# Design review: a minibinder against a Streptomyces DUF3887 protein

The target was a DUF3887 domain-containing protein from Streptomyces.

Target sequence: MQQSRDAGHTWQEIGDLLGVTRQAAFQRFGKPTDPRTGEPMDKTVRMADAAARTTEIAAAVLDGRMDEARQSFNAEVLAAFTDEVRLDGLAAVTGLVGAFEGFGEGEPFVRRIGDHTVVDIPLRYEAGEMKARVAFDADEKVAGLVVLPPETP

Starting binder: SLLDEVLEGVRKNREDWVVFELRDDDGTPYTVVVHVVRFRGIIFIVFQYYDPDGDVFAETDYAYDDDDLRPVRFFFLNPFR

The predicted pose of the binder on its target:
Amino acid sequence: MQQSRDAGHTWQEIGDLLGVTRQAAFQRFGKPTDPRTGEPMDKTVRMADAAARTTEIAAAVLDGRMDEARQSFNAEVLAAFTDEVRLDGLAAVTGLVGAFEGFGEGEPFVRRIGDHTVVDIPLRYEAGEMKARVAFDADEKVAGLVVLPPETP
Amino acid sequence: SLLDEVLEGVRKNREDWVVFELRDDDGTPYTVVVHVVRFRGIIFIVFQYYDPDGDVFAETDYAYDDDDLRPVRFFFLNPFR
Repeated sequence: MQQSRDAGHTWQEIGDLLGVTRQAAFQRFGKPTDPRTGEPMDKTVRMADAAARTTEIAAAVLDGRMDEARQSFNAEVLAAFTDEVRLDGLAAVTGLVGAFEGFGEGEPFVRRIGDHTVVDIPLRYEAGEMKARVAFDADEKVAGLVVLPPETP
Repeated sequence: SLLDEVLEGVRKNREDWVVFELRDDDGTPYTVVVHVVRFRGIIFIVFQYYDPDGDVFAETDYAYDDDDLRPVRFFFLNPFR
């Protein structure tokens, strides 16, 4: 007989839980701080052109200008993002929402995750909106690229 | 694996998200919040990894066919592992 996890948490409950964990972590490990100023290490975005680059890279990939797009890829993406992977991904998206129509009107969403800068931009398709998510590594190269429903976090 | 547990949960309970509280090899706690998003016959599963400060330090995405839970390739080049 296997016990199932009874694990429905609201976002408020998750935030409260993480807050307690954060406080304990400060006592044990401390925030990364600049030793000269005592200010916290800034976790905000440092790649000023991330949104513009995301639009250019997504356009190149969607249009098939892959020589242009590959100049922005890191080594892992270069090896993994083959022509077959691209075509399979385009076919999957087309099956869900139809033909690509251009970029949507919403603002880009730029954030830092670990040492990566991550950008979401809206995409308009015949039968619905999607979003492109591009992750840039610490060298400002593309480390990941996905297309997701807009309601994903 | 956590993914296997989430997929089993999808089959049985159809939960929209689940939380795991784990420790890395050094004993440092971290939290995994898993979101399940159903979209037009595809299940998107997003793993977000939170450090003790409450900041996301990694994220992985998966897609599966809702009927048979076979993987769906959907431009998924996850930058975090």

All structures and effects on binding are a prediction model's estimates, presumably reasonable but never measured.

## Trial 1: Glu21 to Phe, Arg73 to Met

Binder Glu21 grazed target Leu17, while Arg73, in a loop, lay against target Val85 and formed a salt bridge with Asp88. Predicted binding was essentially unchanged, so the starting design remained the parent, the best design so far. In a shifted pose, Phe21 met target Ile14 and Met73 met Gly89, perhaps offsetting the lost salt bridge.

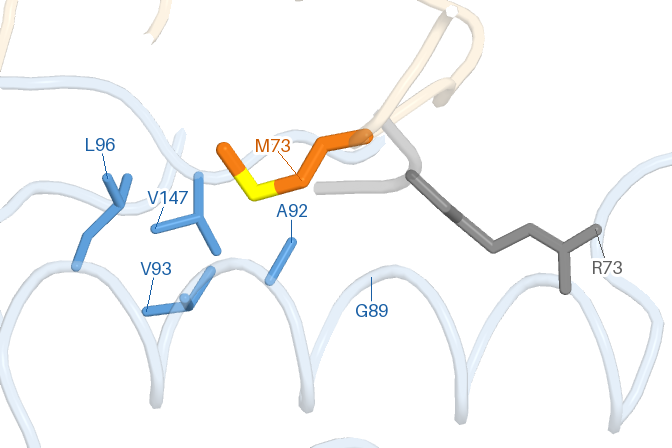
Binder Arg73 to Met near target Gly89 and Ala92, with the old binder overlaid on the new pose (old side chain gray, new orange, target blue). The close-ups each come from a single predicted structure, whose polar contacts are dashed; only those that persist from model to model count as bonds in the text.

## Trial 2: Pro52 to Ser, Gly54 to Ala

Both loop residues brushed target Leu18, with Pro52 also near Thr21 and Gly54 near Arg22. The variant scored level with the parent. Ser52 held no lasting contact and Ala54 only skimmed target Phe29, suggesting a peripheral turn.

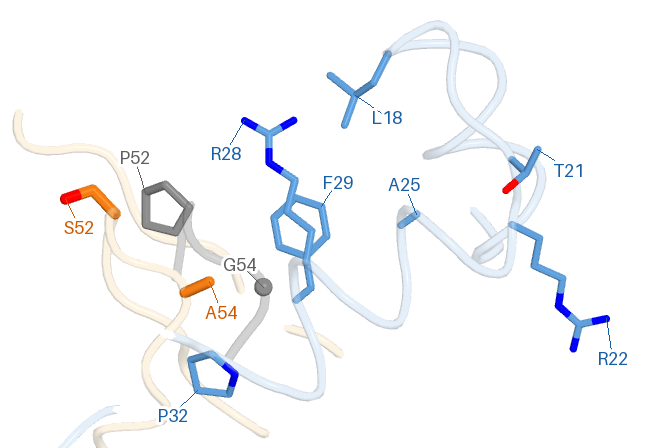
Pro52 to Ser and Gly54 to Ala, with target Leu18, Thr21, Arg22 and Phe29.

## Trial 3: Trp17 to Arg, Phe74 to Lys

Trp17, on the binder's first strand, covered target Gly8, His9 and Ile14, and loop residue Phe74 rested on the target's helical Ala92, Val93 and Leu96. Predicted affinity hardly moved. The pose changed and neither new residue kept a contact, so both aromatic rings appeared dispensable in this parent.

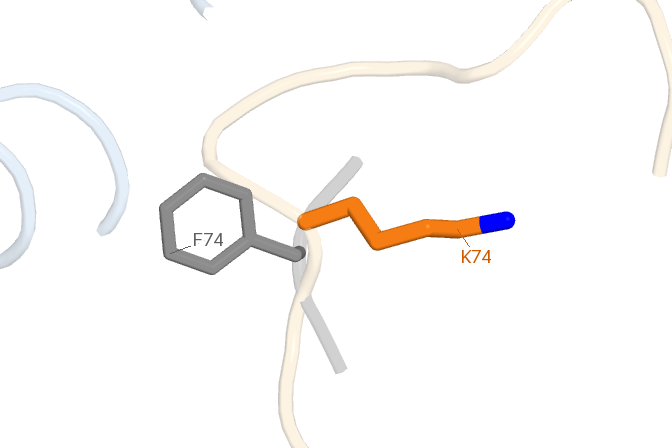
Phe74 to Lys, with the old binder overlaid on the new pose.

## Trial 4: Thr31 to Arg, Phe74 to Met

Thr31, on the second strand, touched target Leu18, and Phe74 lay on Ala92, Val93 and Leu96. The variant was predicted to bind about as well as the parent. The binder shifted and Arg31 lost contact. Met74, also hydrophobic, kept the ring's partners and added a backbone hydrogen bond to target Val147, apparently an adequate substitute.

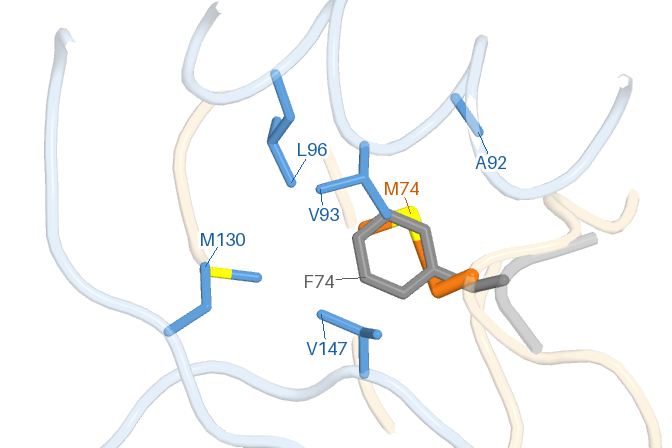
Phe74 to Met, overlaid on the new pose beside target Ala92, Val93, Leu96 and Val147.

## Trial 5: Val19 to Ser, Arg40 to Val

Val19, on the first strand, sat against target His9 and Ile14, while loop residue Arg40 hydrogen-bonded to the target backbone at Leu96 and Ala127. Predicted binding was reduced. In an altered pose, Ser19 had no stable partner and Val40 simply leaned on target Leu96. Lost nonpolar packing, lost hydrogen bonds or both could have been responsible.

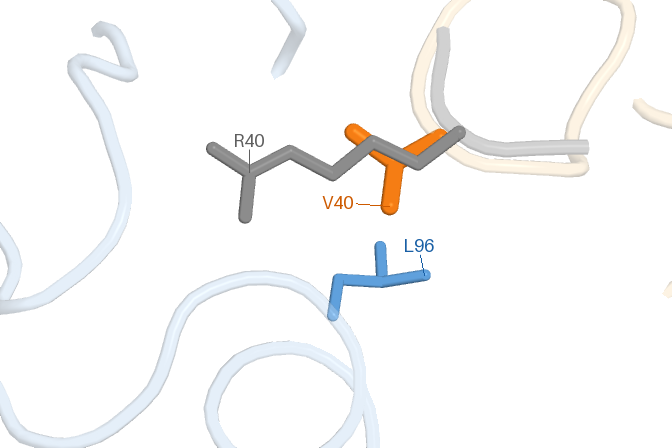
Arg40 to Val, overlaid on the new pose beside target Leu96.

## Trial 6: Val18 to Phe, Phe76 to Ile

Strand residue Val18 grazed target Arg5, and loop residue Phe76 grazed Leu145 and Val146. The variant scored above the parent and replaced it. Phe18 made no consistent contact and Ile76 remained marginal. The benefit may have been indirect: as the pose moved, binder Trp17 gained a hydrogen bond to target His9 and contact with Leu17, and binder Phe44 reached target Leu96.

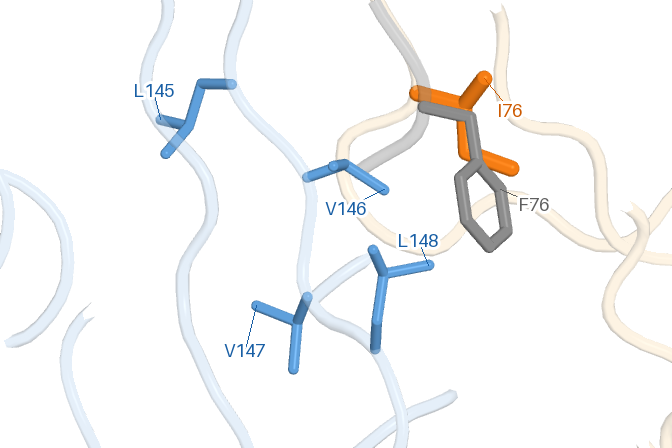
Phe76 to Ile beside target Leu145 and Val146.

## Trial 7: Phe75 to Glu

Loop residue Phe75 nestled among target Phe81, Arg86, Gly89, Leu90, Leu145 and Val147. Predicted affinity was lower. Glu75 touched only target Val146, probably because a carboxylate could neither fill this largely nonpolar pocket nor easily shed its water there.

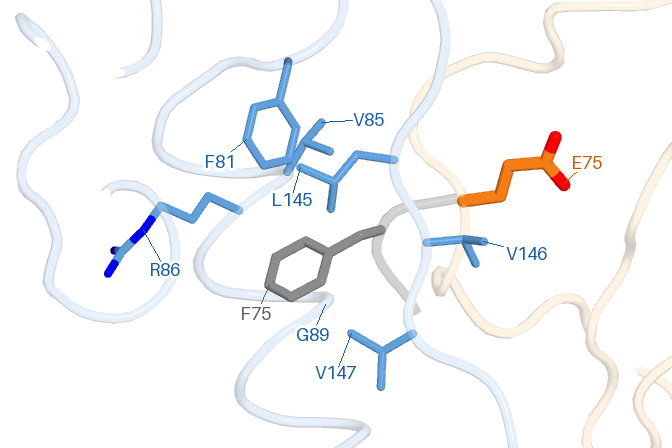
Phe75 to Glu, with target Phe81, Gly89 and Leu145 through Val147.

## Trial 8: Phe74 to Gly, Arg81 to Gln

Phe74 covered target Ala92, Val93 and Leu96 and shared a backbone hydrogen bond with Val147. The binder's terminal Arg81 formed a salt bridge with target Glu76. Predicted binding stayed about the same. Gly74 made only glancing contacts and Gln81 none that lasted, but binder Phe75 moved onto target Ala92 and Val93, possibly compensating.

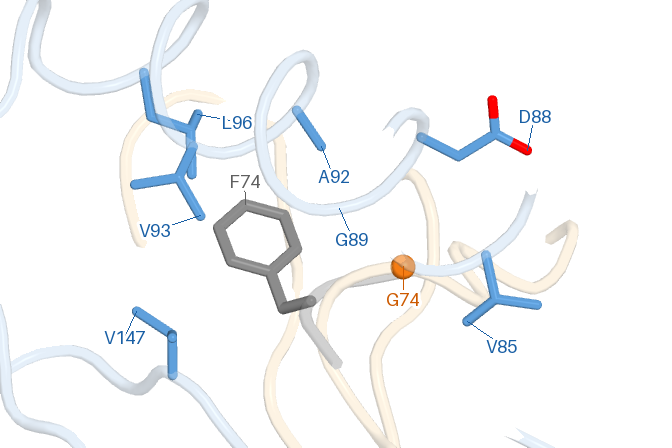
Phe74 to Gly near target Ala92, Val93, Leu96 and Val147.

## Trial 9: Arg73 to Phe, Arg81 to Asn

Arg73 leaned on target Val85, and Arg81 paired with Glu76. This variant scored alongside the parent. With the pose shifted, Phe73 skimmed target Asp88, Gly89 and Ala92, and Asn81 disengaged. Neither arginine seemed essential.

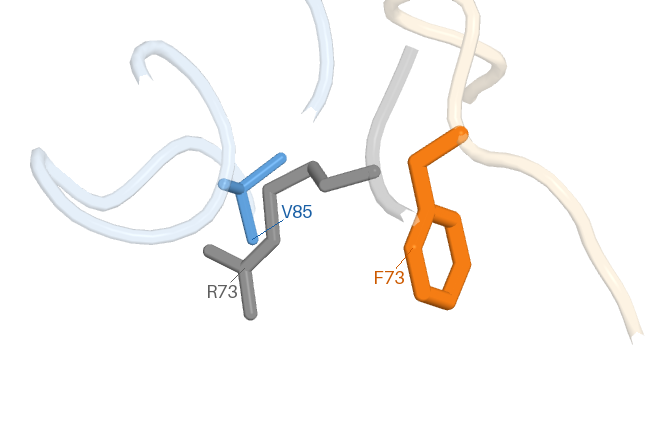
Arg73 to Phe beside target Val85.

## Trial 10: Phe80 to Ser

Near the binder's end, Phe80 rested against target Ile113 and His116. Predicted affinity was little changed. Ser80 gave up both contacts, implying that they contributed little.

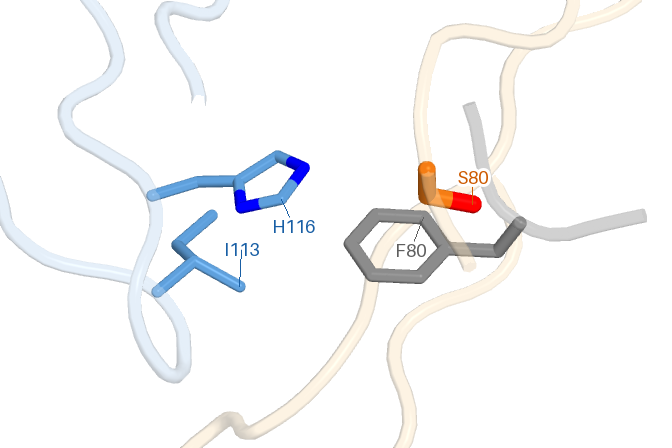
Phe80 to Ser, with target Ile113 and His116.

## Trial 11: Phe39 to Leu, Phe44 to His

On neighboring binder strands, Phe39 contacted target Leu96, Val97, Met130 and Pro149, and Phe44 contacted Leu96, Leu148 and Pro149. The variant scored far below the parent. It could not be placed reliably, leaving its contacts unknown. Shrinking one side chain and making the other more polar plausibly disrupted a shared hydrophobic patch, though their effects were not separated.

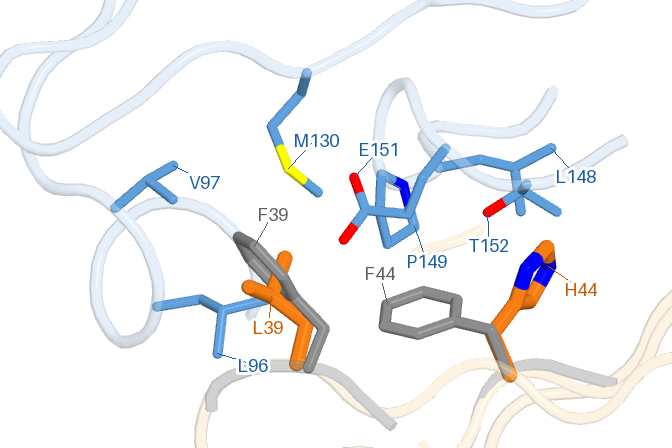
Phe39 to Leu and Phe44 to His, overlaid on the parent's pose near target Leu96, Met130 and Pro149.

## Trial 12: Trp17 to Glu, Val56 to Gln

Trp17 hydrogen-bonded to target His9 and lay against it and target Leu17, while loop residue Val56 touched Ile113. Predicted binding was greatly improved, and this variant became the parent. Glu17 only brushed target Arg5, whereas Gln56 retained Ile113 and added a backbone hydrogen bond to Gly114. In the new pose, binder Phe74 reached target Met130, and binder Phe75 gained target Val61 and a backbone bond to Val147. Better seating of this loop may explain the gain, which cannot be assigned to either mutation alone.

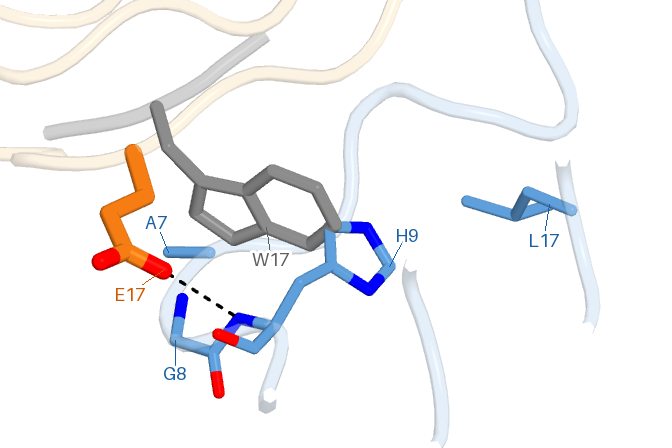
Trp17 to Glu near target Gly8, His9 and Leu17.

## Trial 13: Asp51 to Met, Pro79 to Leu

In separate loops, Asp51 grazed target Leu18 and Pro79 fitted against Ala135, Ala143 and Gly144. The variant was predicted to bind worse. Met51 found no partner, and Leu79 kept target Ala135 but otherwise turned to Ile113 and His116. The pose shifted, costing binder Phe74 and Phe75 some packing. Compact, rigid proline may have better suited this surface of small residues.

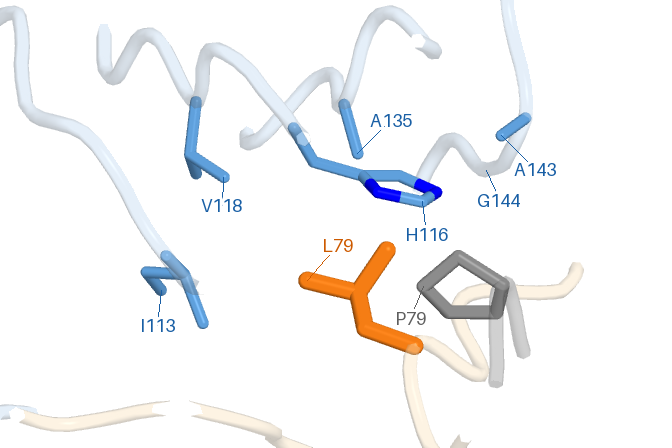
Pro79 to Leu, with target Ile113, His116, Ala135, Ala143 and Gly144.

## Trial 14: Gly9 to Lys, Glu17 to Ser

Gly9, in the binder's helix, had no regular contact, and Glu17 skimmed target Arg5. Predicted affinity fell below the parent's. Lys9 remained unengaged and Ser17 grazed target Gly8, explaining little locally. The binder did shift, however, and Phe75 lost target Val61, Phe81 and Gly89, a possible indirect cause.

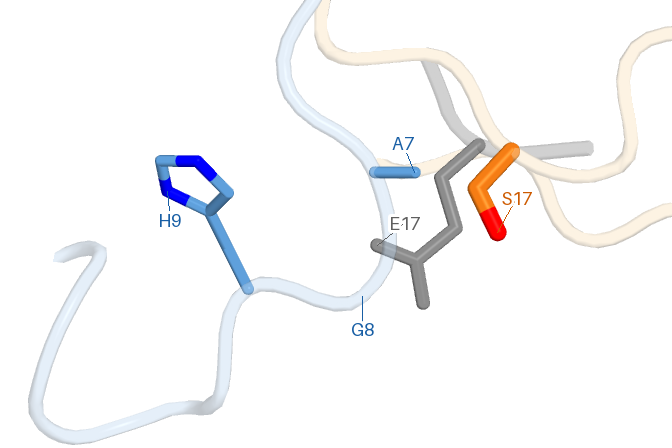
Glu17 to Ser near target Ala7, Gly8 and His9.

## Trial 15: Asp61 to Val

Asp61, on the binder's fourth strand, lay against target Val146. The variant was predicted to bind better and was carried forward. The new valine only brushed target Leu148, while binder Gln48 gained a hydrogen bond to the backbone of target Pro153. Removing a charge beside a nonpolar strand may have mattered more than direct packing.

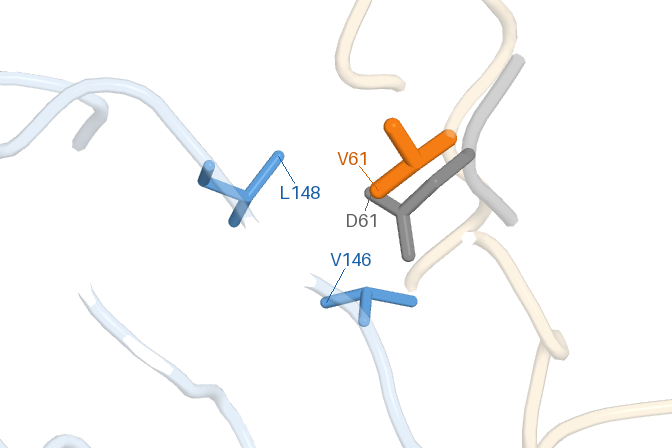
Asp61 to Val beside target Val146 and Leu148.

## Trial 16: Arg73 to Phe, Leu77 to Ile

Arg73 formed a salt bridge with target Asp88. Binder Leu77, in the same loop, touched target Val77 and Phe81 and made a backbone hydrogen bond with Leu145. Predicted binding was effectively unchanged. In a shifted pose, Phe73 lay on target Asp88 and Gly89, and Ile77 kept Phe81 and the backbone bond, which perhaps sufficed.

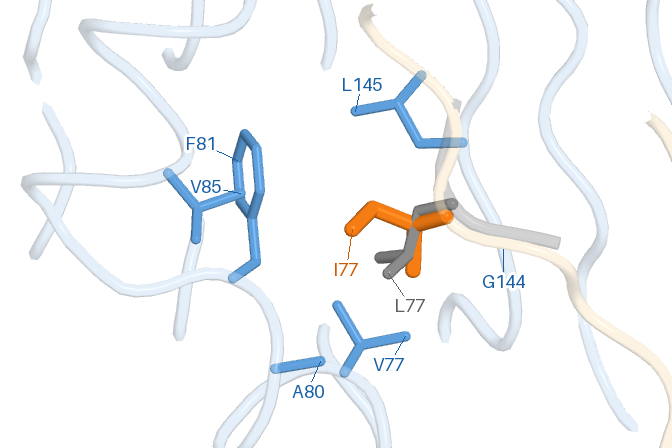
Leu77 to Ile, with target Val77, Phe81 and Leu145.

## Trial 17: Glu5 to Tyr, Phe39 to Lys

Helix residue Glu5 grazed target Arg5, and Phe39 covered Leu96, Val97, Met130 and Pro149. The variant scored about even with the parent. Tyr5 reached target Leu18, while Lys39 kept Met130 and Pro149 and hydrogen-bonded to the Glu129 backbone. Lysine's long aliphatic stem may have partly replaced the ring, helped in the altered pose by a salt bridge from binder Glu21 to target Arg28.

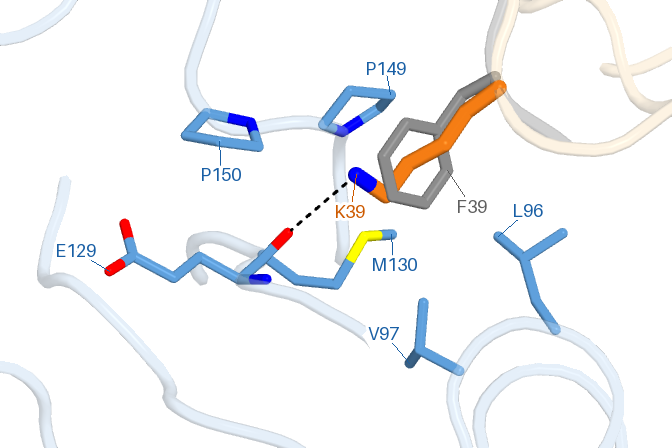
Phe39 to Lys, overlaid on the new pose near target Glu129, Met130 and Pro149.

## Trial 18: Phe20 to Leu, Phe80 to Tyr

Phe20, on the first strand, brushed target Ala7 and Gly8, and Phe80 touched Ile113 and His116. Predicted affinity was lower. Leu20 met target Leu18, and Tyr80 added hydrogen bonds to His116 and the Ile113 backbone. Losses in the shifted pose may have outweighed these: binder Val19 left target Ile14, binder Gln48 lost its hydrogen bond, and binder Arg81 its salt bridge.

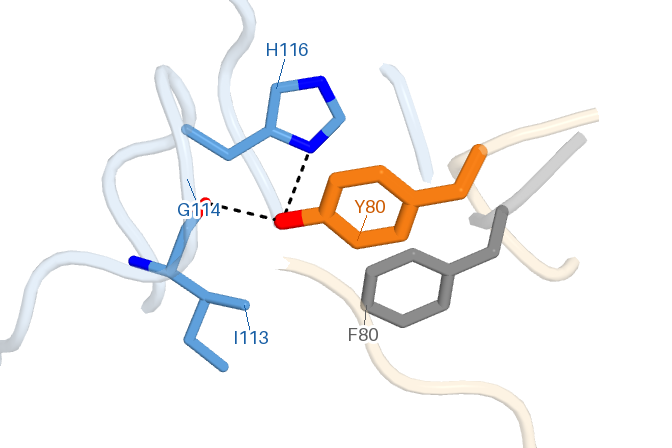
Phe80 to Tyr beside target Ile113, Gly114 and His116.

## Trial 19: Ala58 to Phe

Ala58, on the fourth strand, lay just within reach of target Ile113. Predicted binding remained much the same. Phe58 also only grazed that residue, so the extra bulk apparently went unused.

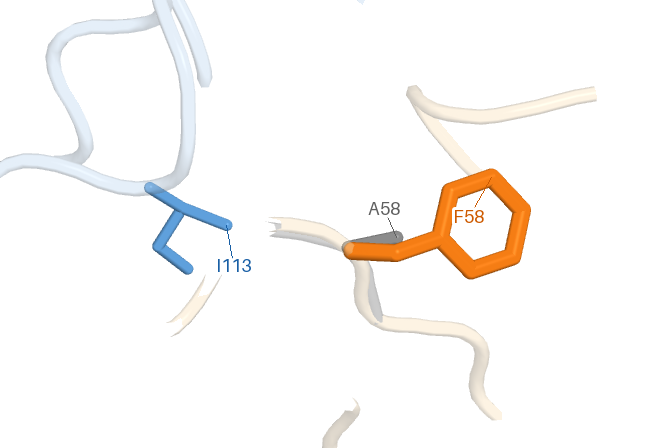
Ala58 to Phe beside target Ile113.

## The best design and what the predictions favor

The best design came from trial 15 and scored far above the start. It carried Trp17 to Glu, Val18 to Phe, Val56 to Gln, Asp61 to Val and Phe76 to Ile.

Final binder: SLLDEVLEGVRKNREDEFVFELRDDDGTPYTVVVHVVRFRGIIFIVFQYYDPDGDQFAETVYAYDDDDLRPVRFFILNPFR

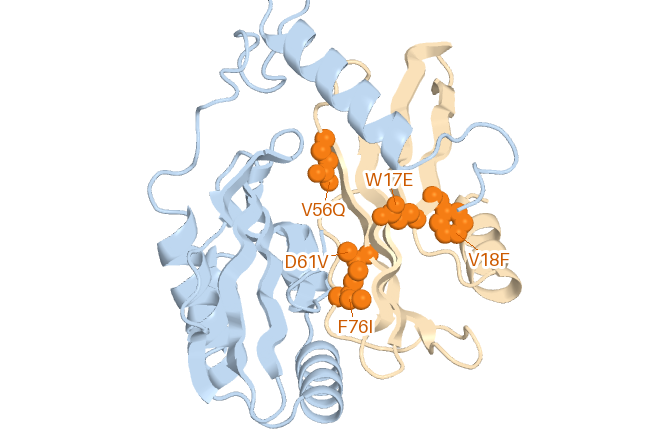
The final complex, with the target pale blue, the binder pale orange and side chains changed from the start as orange spheres.

The predictions favored a binder loop paired with the target strand at Leu145 and Val147 through the backbones of binder Leu77 and Phe75. They preferred a large hydrophobic side chain to an acidic one at binder position 75, and valine to aspartate at position 61. Single mutations supported both preferences, arguing against carboxylates along this nonpolar surface.

Paired mutations gave less certain support for compact Pro79, nonpolar Val19, hydrogen-bonding Arg40, Glu17 together with Gln56, and Phe18 together with Ile76. Binder Phe39 and Phe44 covered the patch around target Leu96 and Pro149. Replacing both was the most damaging change, although Lys39 was tolerated alongside Tyr5. Binder positions 73, 74, 80 and 81 accepted very different side chains in at least one parent. Overall, the predictions favored keeping the Phe75 pocket filled and the hydrophobic patch covered, and avoiding new peripheral contacts that displace existing ones.